# Side-chain substitutions in an antibody against an archaeal peptidase domain

The target is an archaeal protein containing a peptidase A2 domain, and the sequence used may represent only one domain. The binding site spans several strands, neighboring loops and a helix, mixing hydrophobic patches with acidic side chains and exposed backbone.

Target sequence: MSSFGIETMSESTTFDYIDNDPLVVVTLVNSVSNKKVNAYAYLDTGSDAVVVPRDLWLKLGLEMTHRSNVSAVGGIVTAWYTRINLEFLENKHRNIIAFYQDDGDVLIGRNILDKYSVTFDGRNSKLSIL

Starting antibody Fv, heavy and light variable domains: VH: QVQLVQSGAEVKETGESLNISCKVSGNDDVTYYLSWVRQMPGNGLEWMGRINVYRGKPNYRPSFQGHVTISADKSTSTAYLQWRSLKASDTAMYYCARLYITQSRKTGLTEYFDIWGQGTMVTVSS VL: EIVMTQSPLTLPVTPGAPASISCRSSQSLVKSKGVNALDWYLQKPGQSPQLLIYLASKRFSGVPDRFSGSGSGTDFTLKISRVEAEDVGVYYCMQGRKLYDFGQGTRLEIK

Computed backbone of the complex, before any changes:
């Protein structure tokens, strides 16, 4: 038998950086309306969950109906959240907690990342995602 | 339906400044660049530069670096092409075009100019 | 920068006849996934350019199936199986591997 799995995993797993940043393209989905937006996202090991900025929150028609107190620099802050669906490299992630943020980029946090093996190759501006 | 609407035709003199615009309407996605493409009278297409409207990072063809400025305002989904001092050789049709970006395991990053503006004719007399 | 060379520069065609346009690049257009970063655009008289083919061979949405693209590496071909009057215009290939460069254009004419 040939080494089919080795070559396929290597070729299918490597992506160039976008704008010299370790960004990926994701599809954010409002699970109630099925409205979808394609967006750039950082793969952010420092975030526990997905973060969606205001512009995209509004484009998706997401509601600010749930809140939680979270620890941040300088103390406890109120964070608004909802549940969304997210599509990433042909994988569907359902019922994912997404936190609101006034501005910035979409962040893909560890609640998604821990399902993958991710390598950041900064010298070659490449991501590997298994 | 997504549209790219450019500012109107311009008649200018050598040495004047100019700012032309390209607005994206009807688009919910933010995974695109806007590019400026020049077409001099009787000639082909020439890519000048692009900008990621959402992230604000321009890239230029080296021959245009320093001769024009490309900028964007993400709050209005508008890109700009700017000259500080026009030359007669700047007489041309200027198109903006959306470079749409997709990503898959099979093809990696894929980019194509799927939507084009109507063009802005710039005429520069000496 | 990658030099894109088209031939012929002018292509007179009888209506209903096939047409073939060649595009050559000074460097390989193959990307990491084995795909070729080569597009074909049509600019009809008095109009903005429009996308026909991307990734060398994929027809864009709404493009008639009489248009097909082929080739790899440095040599690419656009074919029109049966030319119609509405196909008149200038055809450009464009490389997308290292920023963007257009070919000089091929003007398709009805003779």
């Amino acid at each position: 038998m040939s080494s089919f799995g080795i070559e396929t995993m290597s070729e299918s797993t490597t992506f160039d950086y976008i704008d010299n940043d370790p960004l990926v393209v994701v599809t954010l989905v409002n699970s109630v309306s099925n409205k979808k937006v394609n967006a750039y996202a950082y793969l952010d090991t420092g975030s526990d969950a997905v973060v969606v900025p205001r512009d995209l929150w509004l484009k998706l028609g997401l509601e600010m109906t749930h809140r939680s107190n979270v620890s941040a620099v300088g103390g406890i802050v109120t964070a608004w959240y909802t549940r969304i669906n997210l599509e990433f490299l042909e994988n569907k992630h359902r019922n994912i907690i997404a936190f609101y943020q006034d501005d910035g980029d979409v962040l893909i946090g560890r609640n998604i990342l821990d399902k993958y093996s991710v390598t950041f190759d900064g010298r070659n501006s490449k991501l590997s995602i298994l | 339906q997504v549209q790219l609407v450019q500012s109107g035709a311009e008649v200018k003199e050598t040495g004047e400044s100019l700012n032309i615009s390209c607005k994206v309407s009807g688009n919910d996605d933010v995974t695109y660049y806007l590019s400026w493409v020049r077409q001099m009278p009787g000639n082909g297409l020439e890519w000048m530069g692009r900008i990621n409207v959402y992230r604000g990072k321009p890239n230029y063809r080296p021959s245009f670096q320093g001769h024009v400025t490309i900028s964007a305002d993400k709050s209005t989904s508008t890109a700009y092409l700017q000259w500080r001092s026009l030359k007669a050789s700047d007489t041309a049709m200027y198109y903006c075009a959306r470079l749409y970006i997709t990503q898959s395991r099979k093809t990696g990053l894929t980019e194509y100019f799927d939507i084009w503006g109507q063009g802005t004719m710039v005429t520069v007399s000496s | 920068e990658i030099v894109m060379t088209q031939s012929p520069l002018t292509l007179p065609v009888t209506p209903g006849a096939p047409a073939s346009i060649s595009c050559r690049s000074s460097q390989s257009l193959v990307k990491s996934k084995g795909v070729n970063a080569l597009d074909w655009y049509l600019q009809k008289p008095g109009q903005s350019p429009q996308l026909l083919i991307y990734l060398a061979s994929k027809r864009f949405s709404g493009v008639p199936d009489r248009f097909s693209g082929s080739g790899s590496g440095t040599d690419f071909t656009l074919k029109i199986s049966r030319v119609e009057a509405e196909d008149v215009g200038v055809y450009y290939c464009m490389q997308g591997r290292k920023l963007y460069d257009f070919g000089q254009g091929t003007r398709l004419e009805i003779k």

All structures and binding effects here are computed, and none has been tested experimentally. Residues are numbered sequentially along each chain; antibody residues are labeled heavy or light.

The starting design is the first lead. Its heavy CDR-H1 loop lies along target Asn38 to Tyr40, CDR-H2 faces target Asp19, Asp21 and Asp105, and CDR-H3 reaches target Phe15, Val25 and Leu89. Each design makes one substitution in the current lead.

## 1. Light Arg97→Tyr

Carrying light Arg97→Tyr, the antibody is predicted to bind about as well as the current lead. Neither side chain at this CDR-L3 position touches the target consistently, which may explain the indifference. The lead keeps arginine.

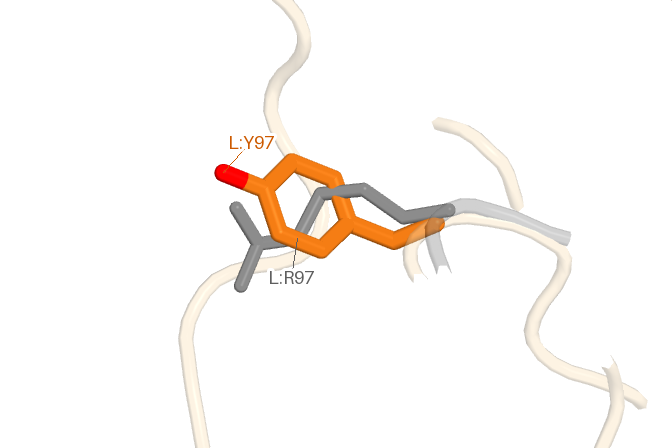
Light Arg97→Tyr has no target residue near enough to draw; close-ups show old side chains in gray, new ones in orange and target residues in blue. In every panel, a dashed line is a polar contact in that particular model; the text goes by what most predictions agree on, which may be fewer bonds.

## 2. Heavy Gln103→Tyr

Judged against the current lead, the heavy Gln103→Tyr variant has a far looser predicted hold. In CDR-H3, glutamine nestles among target Phe15, Val24, Val25 and Leu89 and hydrogen-bonds to the Val25 backbone. Tyrosine yields no reliable binding arrangement, so its contacts are unknown. A rigid ring probably cannot fit where the slender amide does, and glutamine stays.

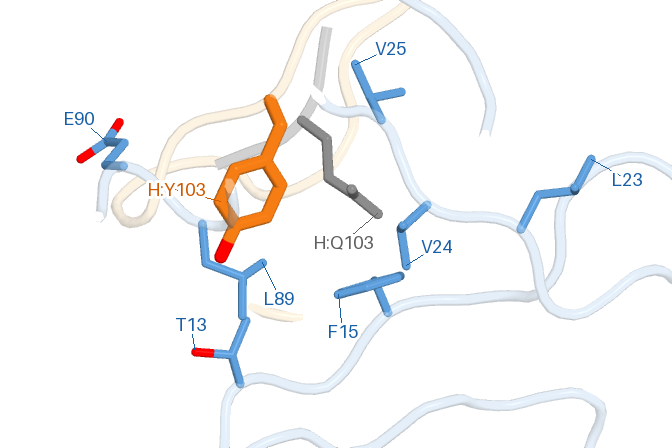
Heavy Gln103→Tyr with target Phe15, Val24, Val25 and Leu89.

## 3. Heavy Val30→Asp

The heavy Val30→Asp variant shows little change in predicted affinity. Valine, in CDR-H1, rests against target Ala39 and Leu56 and pairs its backbone with target Asn38. Aspartate makes no lasting contact, and the antibody shifts. New contacts, including heavy Tyr54 with target Lys59 and heavy Lys74 with target Asp55, may offset the loss. The lead is unchanged.

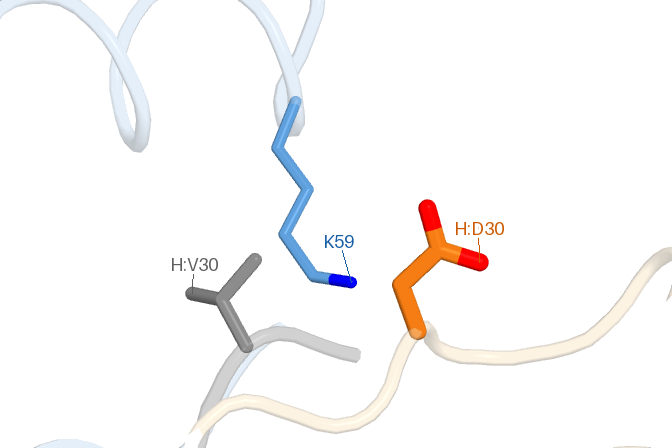
Heavy Val30→Asp near target Lys59, with the old antibody superimposed on the new pose.

## 4. Heavy Leu109→Pro

Applied to the current lead, heavy Leu109→Pro disfavors binding in the model. Proline preserves this CDR-H3 position's contact with target Ile18 and adds Phe15, but CDR-H1 loses hydrogen bonds to target Asn38 and Tyr40. Its constrained backbone may alter how the antibody sits. Leucine is retained.

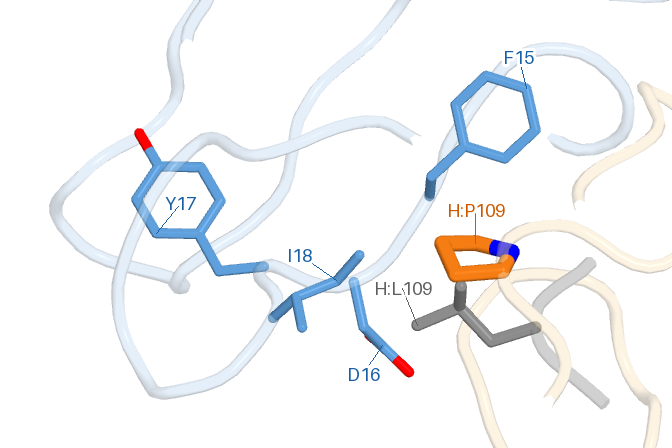
Heavy Leu109→Pro beside target Phe15 and Ile18.

## 5. Heavy Tyr54→Trp

The model suggests that heavy Tyr54→Trp leaves affinity about where it was. Tyrosine in CDR-H2 only grazes the target, whereas the larger indole lies against helix residues Asp55 and Leu56. Heavy Arg105 meanwhile loses a hydrogen bond to the target Ser12 backbone, perhaps canceling any benefit. Tyrosine stays.

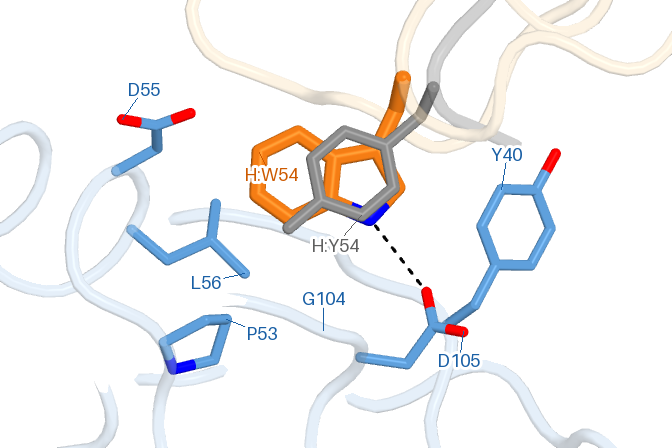
Heavy Tyr54→Trp with target Pro53, Asp55, Leu56 and Gly104.

## 6. Heavy Gly108→Thr

With heavy Gly108→Thr, predicted binding is essentially unchanged. Glycine in CDR-H3 skims target Phe15, and threonine merely brushes Thr14 as well, while light Lys33 loses hydrogen bonds to the target backbone. There appears to be room for the side chain but little for it to grip, and it is not adopted.

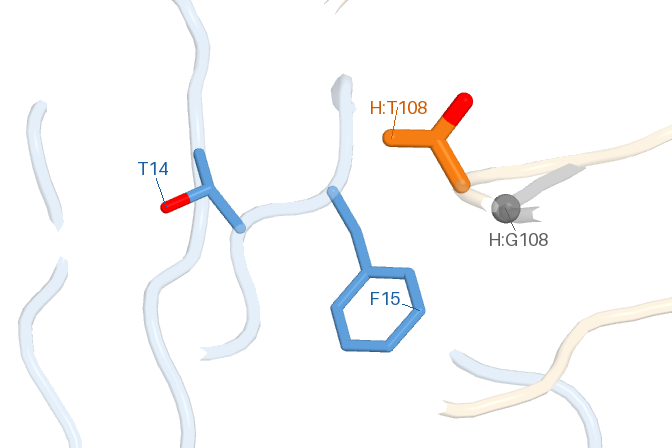
Heavy Gly108→Thr beside target Thr14 and Phe15.

## 7. Heavy Lys57→Arg

Relative to the current lead, the heavy Lys57→Arg variant's modeled hold is neither firmer nor looser. Both CDR-H2 side chains form a salt bridge with target Asp21, suggesting that positive charge matters more than its exact shape. The lead keeps lysine.

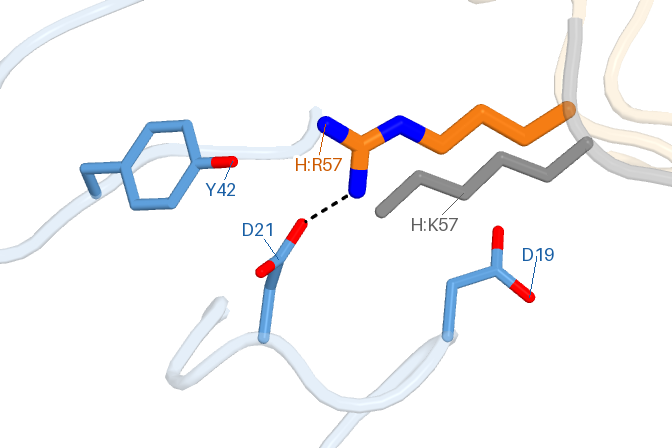
Heavy Lys57→Arg with target Asp19, Asp21 and Tyr42.

## 8. Light Ser32→Asp

The light Ser32→Asp variant gains predicted affinity. Serine in CDR-L1 has no consistent partner, but aspartate forms a salt bridge with target Lys126. It also approaches the like-charged target Asp16, a repulsion that the new attraction apparently outweighs. This design becomes the current lead.

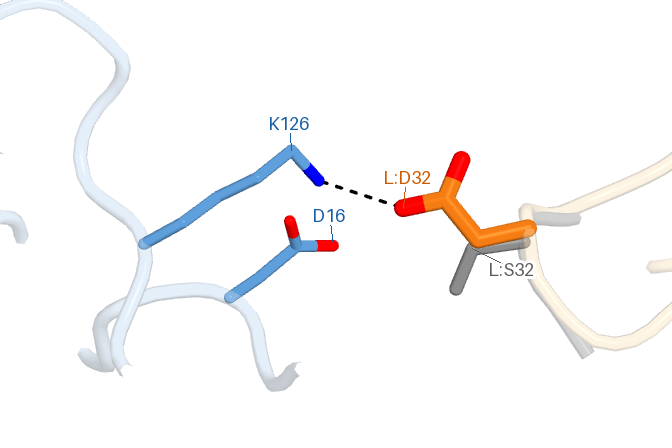
Light Ser32→Asp with target Asp16 and Lys126.

## 9. Heavy Asn59→Lys

In the current lead, heavy Asn59→Lys is predicted to be binding-neutral. Asparagine in CDR-H2 lightly touches target Asp19. Lysine could in principle pair with that acid, yet it finds no stable contact, and heavy Asn52 loses its own hydrogen bond to Asp19. Asparagine is kept.

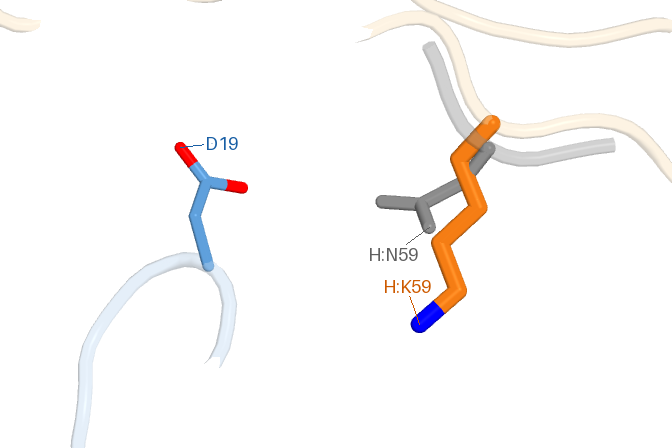
Heavy Asn59→Lys near target Asp19.

## 10. Light Val35→Asn

The model suggests that light Val35→Asn raises affinity. Valine in CDR-L1 has no regular target contact, and asparagine only grazes target Ser12, so the benefit is probably indirect. Heavy Arg105 and Gly108 gain backbone hydrogen bonds to Ser12, and Arg105 settles against target Glu11. Light Asp32 leaves target Lys126 and Asp16 and now hydrogen-bonds to Ser12. This design takes over as the current lead.

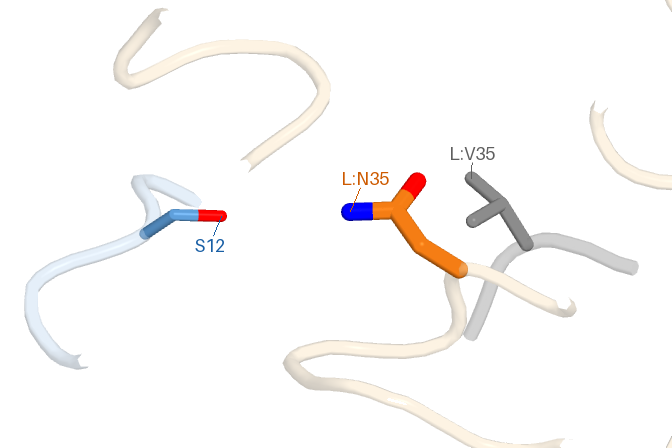
Light Val35→Asn beside target Ser12.

## 11. Light Asp32→Gln

Carrying light Asp32→Gln, the antibody is impaired in predicted binding. The longer, neutral glutamine lies against target Thr14 instead of hydrogen-bonding to Ser12. Heavy Arg105 also loses its backbone pairing with Ser12 and its contact with target Glu11. The short carboxylate may help hold this target loop in place, and it stays.

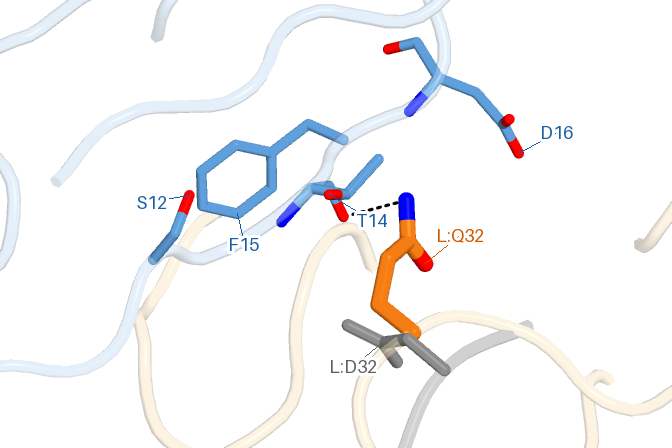
Light Asp32→Gln with target Ser12, Thr14 and Asp16.

## 12. Heavy Asp29→Pro

Judged against the current lead, the heavy Asp29→Pro variant has a much looser computed hold. Aspartate in CDR-H1 rests on target Asn38; proline contacts Lys36 and Val37 and makes a backbone hydrogen bond with Asn38. Across the interface, heavy Arg105 loses hydrogen bonds to target Ser12. Stiffening CDR-H1 may compromise that distant fit, so aspartate remains.

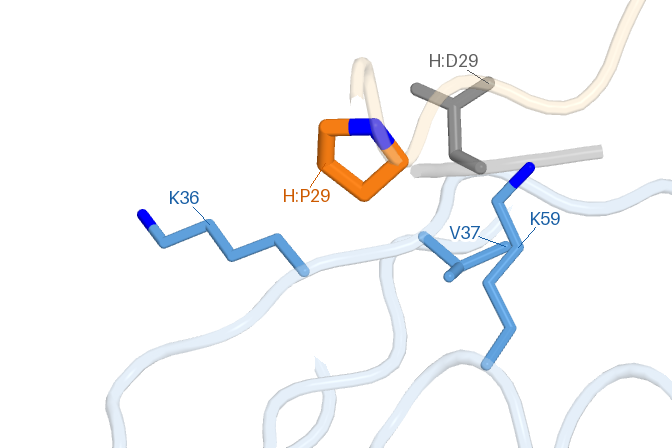
Heavy Asp29→Pro near target Lys36 and Val37, with the old antibody superimposed on the new pose.

## 13. Heavy Thr31→Ile

The heavy Thr31→Ile variant loses predicted affinity. Threonine in CDR-H1 fits against target Asn38, Ala39 and Tyr40, whereas isoleucine retains only Ala39 and Tyr40. Light Asp32 returns to the vicinity of target Asp16 and Lys126. The bulkier, nonpolar side chain probably sits less well along this strand, and threonine is kept.

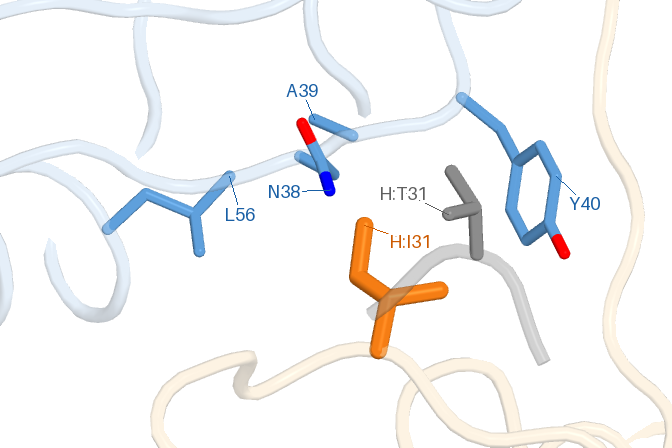
Heavy Thr31→Ile with target Asn38, Ala39 and Tyr40, with the old antibody superimposed on the new pose.

## 14. Heavy Arg105→Asn

Applied to the current lead, heavy Arg105→Asn is expected to disfavor binding. This CDR-H3 arginine lies against target Glu11 and Leu89 and hydrogen-bonds to the Ser12 and Ile129 backbones. Asparagine bonds to target Thr13, Leu89 and Glu90 but gives up Ser12 and Ile129, and heavy Gly108 also releases Ser12. Arginine's reach seems important, and the lead retains it.

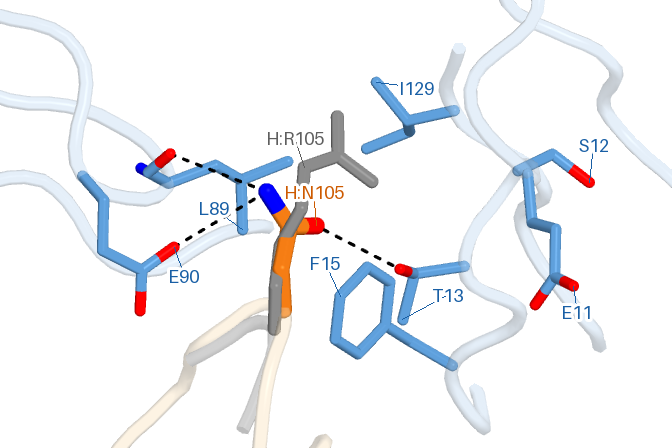
Heavy Arg105→Asn among target Glu11, Ser12, Thr13, Leu89, Glu90 and Ile129.

## 15. Light Asp32→Ser

The model suggests that light Asp32→Ser leaves affinity far lower than before. The restored serine only brushes target Asp16 and Lys126. Aspartate's hydrogen bond to target Ser12 disappears, along with backbone bonds to Ser12 from heavy Arg105 and Gly108. As with glutamine, a neutral polar group apparently cannot replace the carboxylate. Aspartate stays.

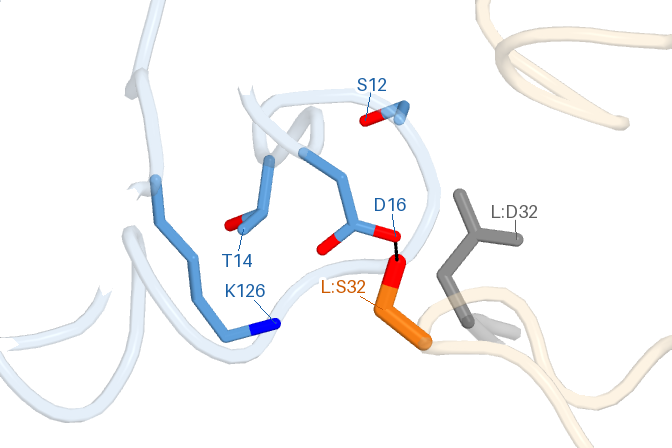
Light Asp32→Ser with target Ser12, Asp16 and Lys126.

## 16. Heavy Ile101→Lys

Carrying heavy Ile101→Lys, the antibody is severely impaired in modeled binding. Isoleucine in CDR-H3 presses against target Tyr40, while lysine only skims Tyr40 and Ile18. Heavy Arg55 loses a salt bridge to target Asp19, and heavy Arg105 loses its backbone pairing with target Ser12. A long, charged side chain probably suits this hydrophobic spot poorly. The lead is unchanged.

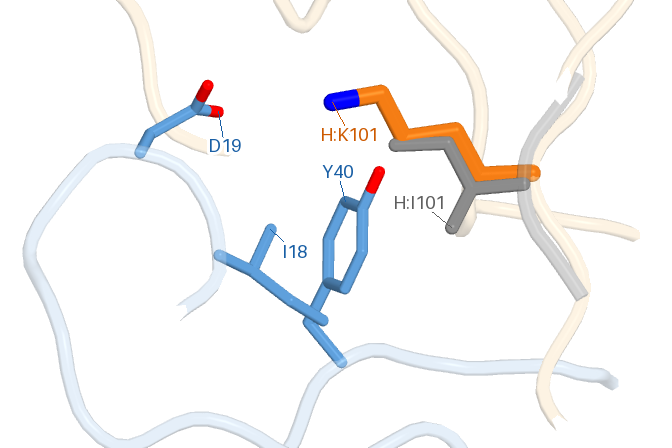
Heavy Ile101→Lys with target Ile18, Asp19 and Tyr40.

## 17. Heavy Ile101→Val

Judged against the current lead, the heavy Ile101→Val variant has a firmer predicted hold. Valine preserves the hydrophobic contact with target Tyr40, and heavy Asp28 gains a salt bridge to target Lys35. That bridge also appears without benefit in design 1, so the contacts do not fully explain the gain; the smaller side chain may simply fit more easily. This design becomes the current lead.

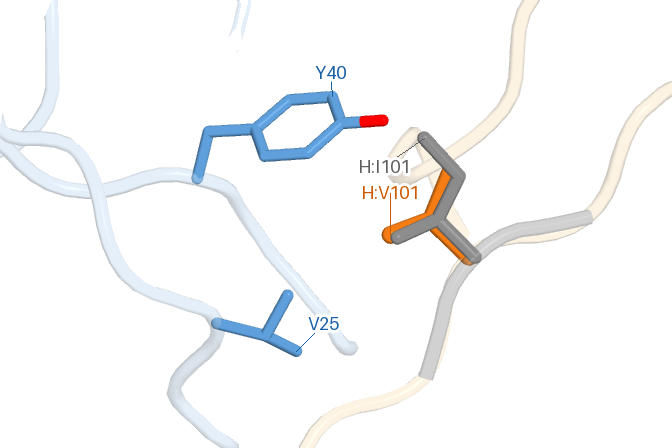
Heavy Ile101→Val with target Val25 and Tyr40.

## What the predictions favor

The best design combines light Ser32→Asp, light Val35→Asn and heavy Ile101→Val. Its interface is modeled with confidence, and its predicted binding is far better than that of the starting antibody.

Final sequence: VH: QVQLVQSGAEVKETGESLNISCKVSGNDDVTYYLSWVRQMPGNGLEWMGRINVYRGKPNYRPSFQGHVTISADKSTSTAYLQWRSLKASDTAMYYCARLYVTQSRKTGLTEYFDIWGQGTMVTVSS VL: EIVMTQSPLTLPVTPGAPASISCRSSQSLVKDKGNNALDWYLQKPGQSPQLLIYLASKRFSGVPDRFSGSGSGTDFTLKISRVEAEDVGVYYCMQGRKLYDFGQGTRLEIK

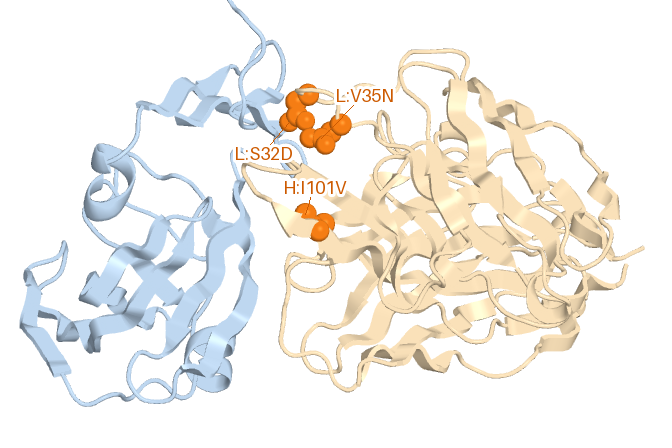
The final complex, with the target in pale blue, the antibody in pale orange and side chains that differ from the start as orange spheres.

Along the target strand from Asn38 to Tyr40, the predictions favor backbone hydrogen bonding from CDR-H1, threonine at heavy 31 and a compact hydrophobic residue, valine, at heavy 101. The patch around target Val25 favors the slender, hydrogen-bonding heavy Gln103. Target Asp19, Asp21 and Asp105 are met by heavy Arg50, Arg55 and Lys57, with arginine serving equally well at 57.

At the target loop around Ser12, the models favor the long heavy Arg105, the acidic light Asp32 and the polar light Asn35, which together appear to support a network of hydrogen bonds.

The predictions argue against tyrosine at heavy 103, lysine at heavy 101, isoleucine at heavy 31, asparagine at heavy 105, proline at heavy 29 or 109, and serine or glutamine at light 32. Extra bulk at the lightly engaged heavy 54 and 108 brings no computed benefit.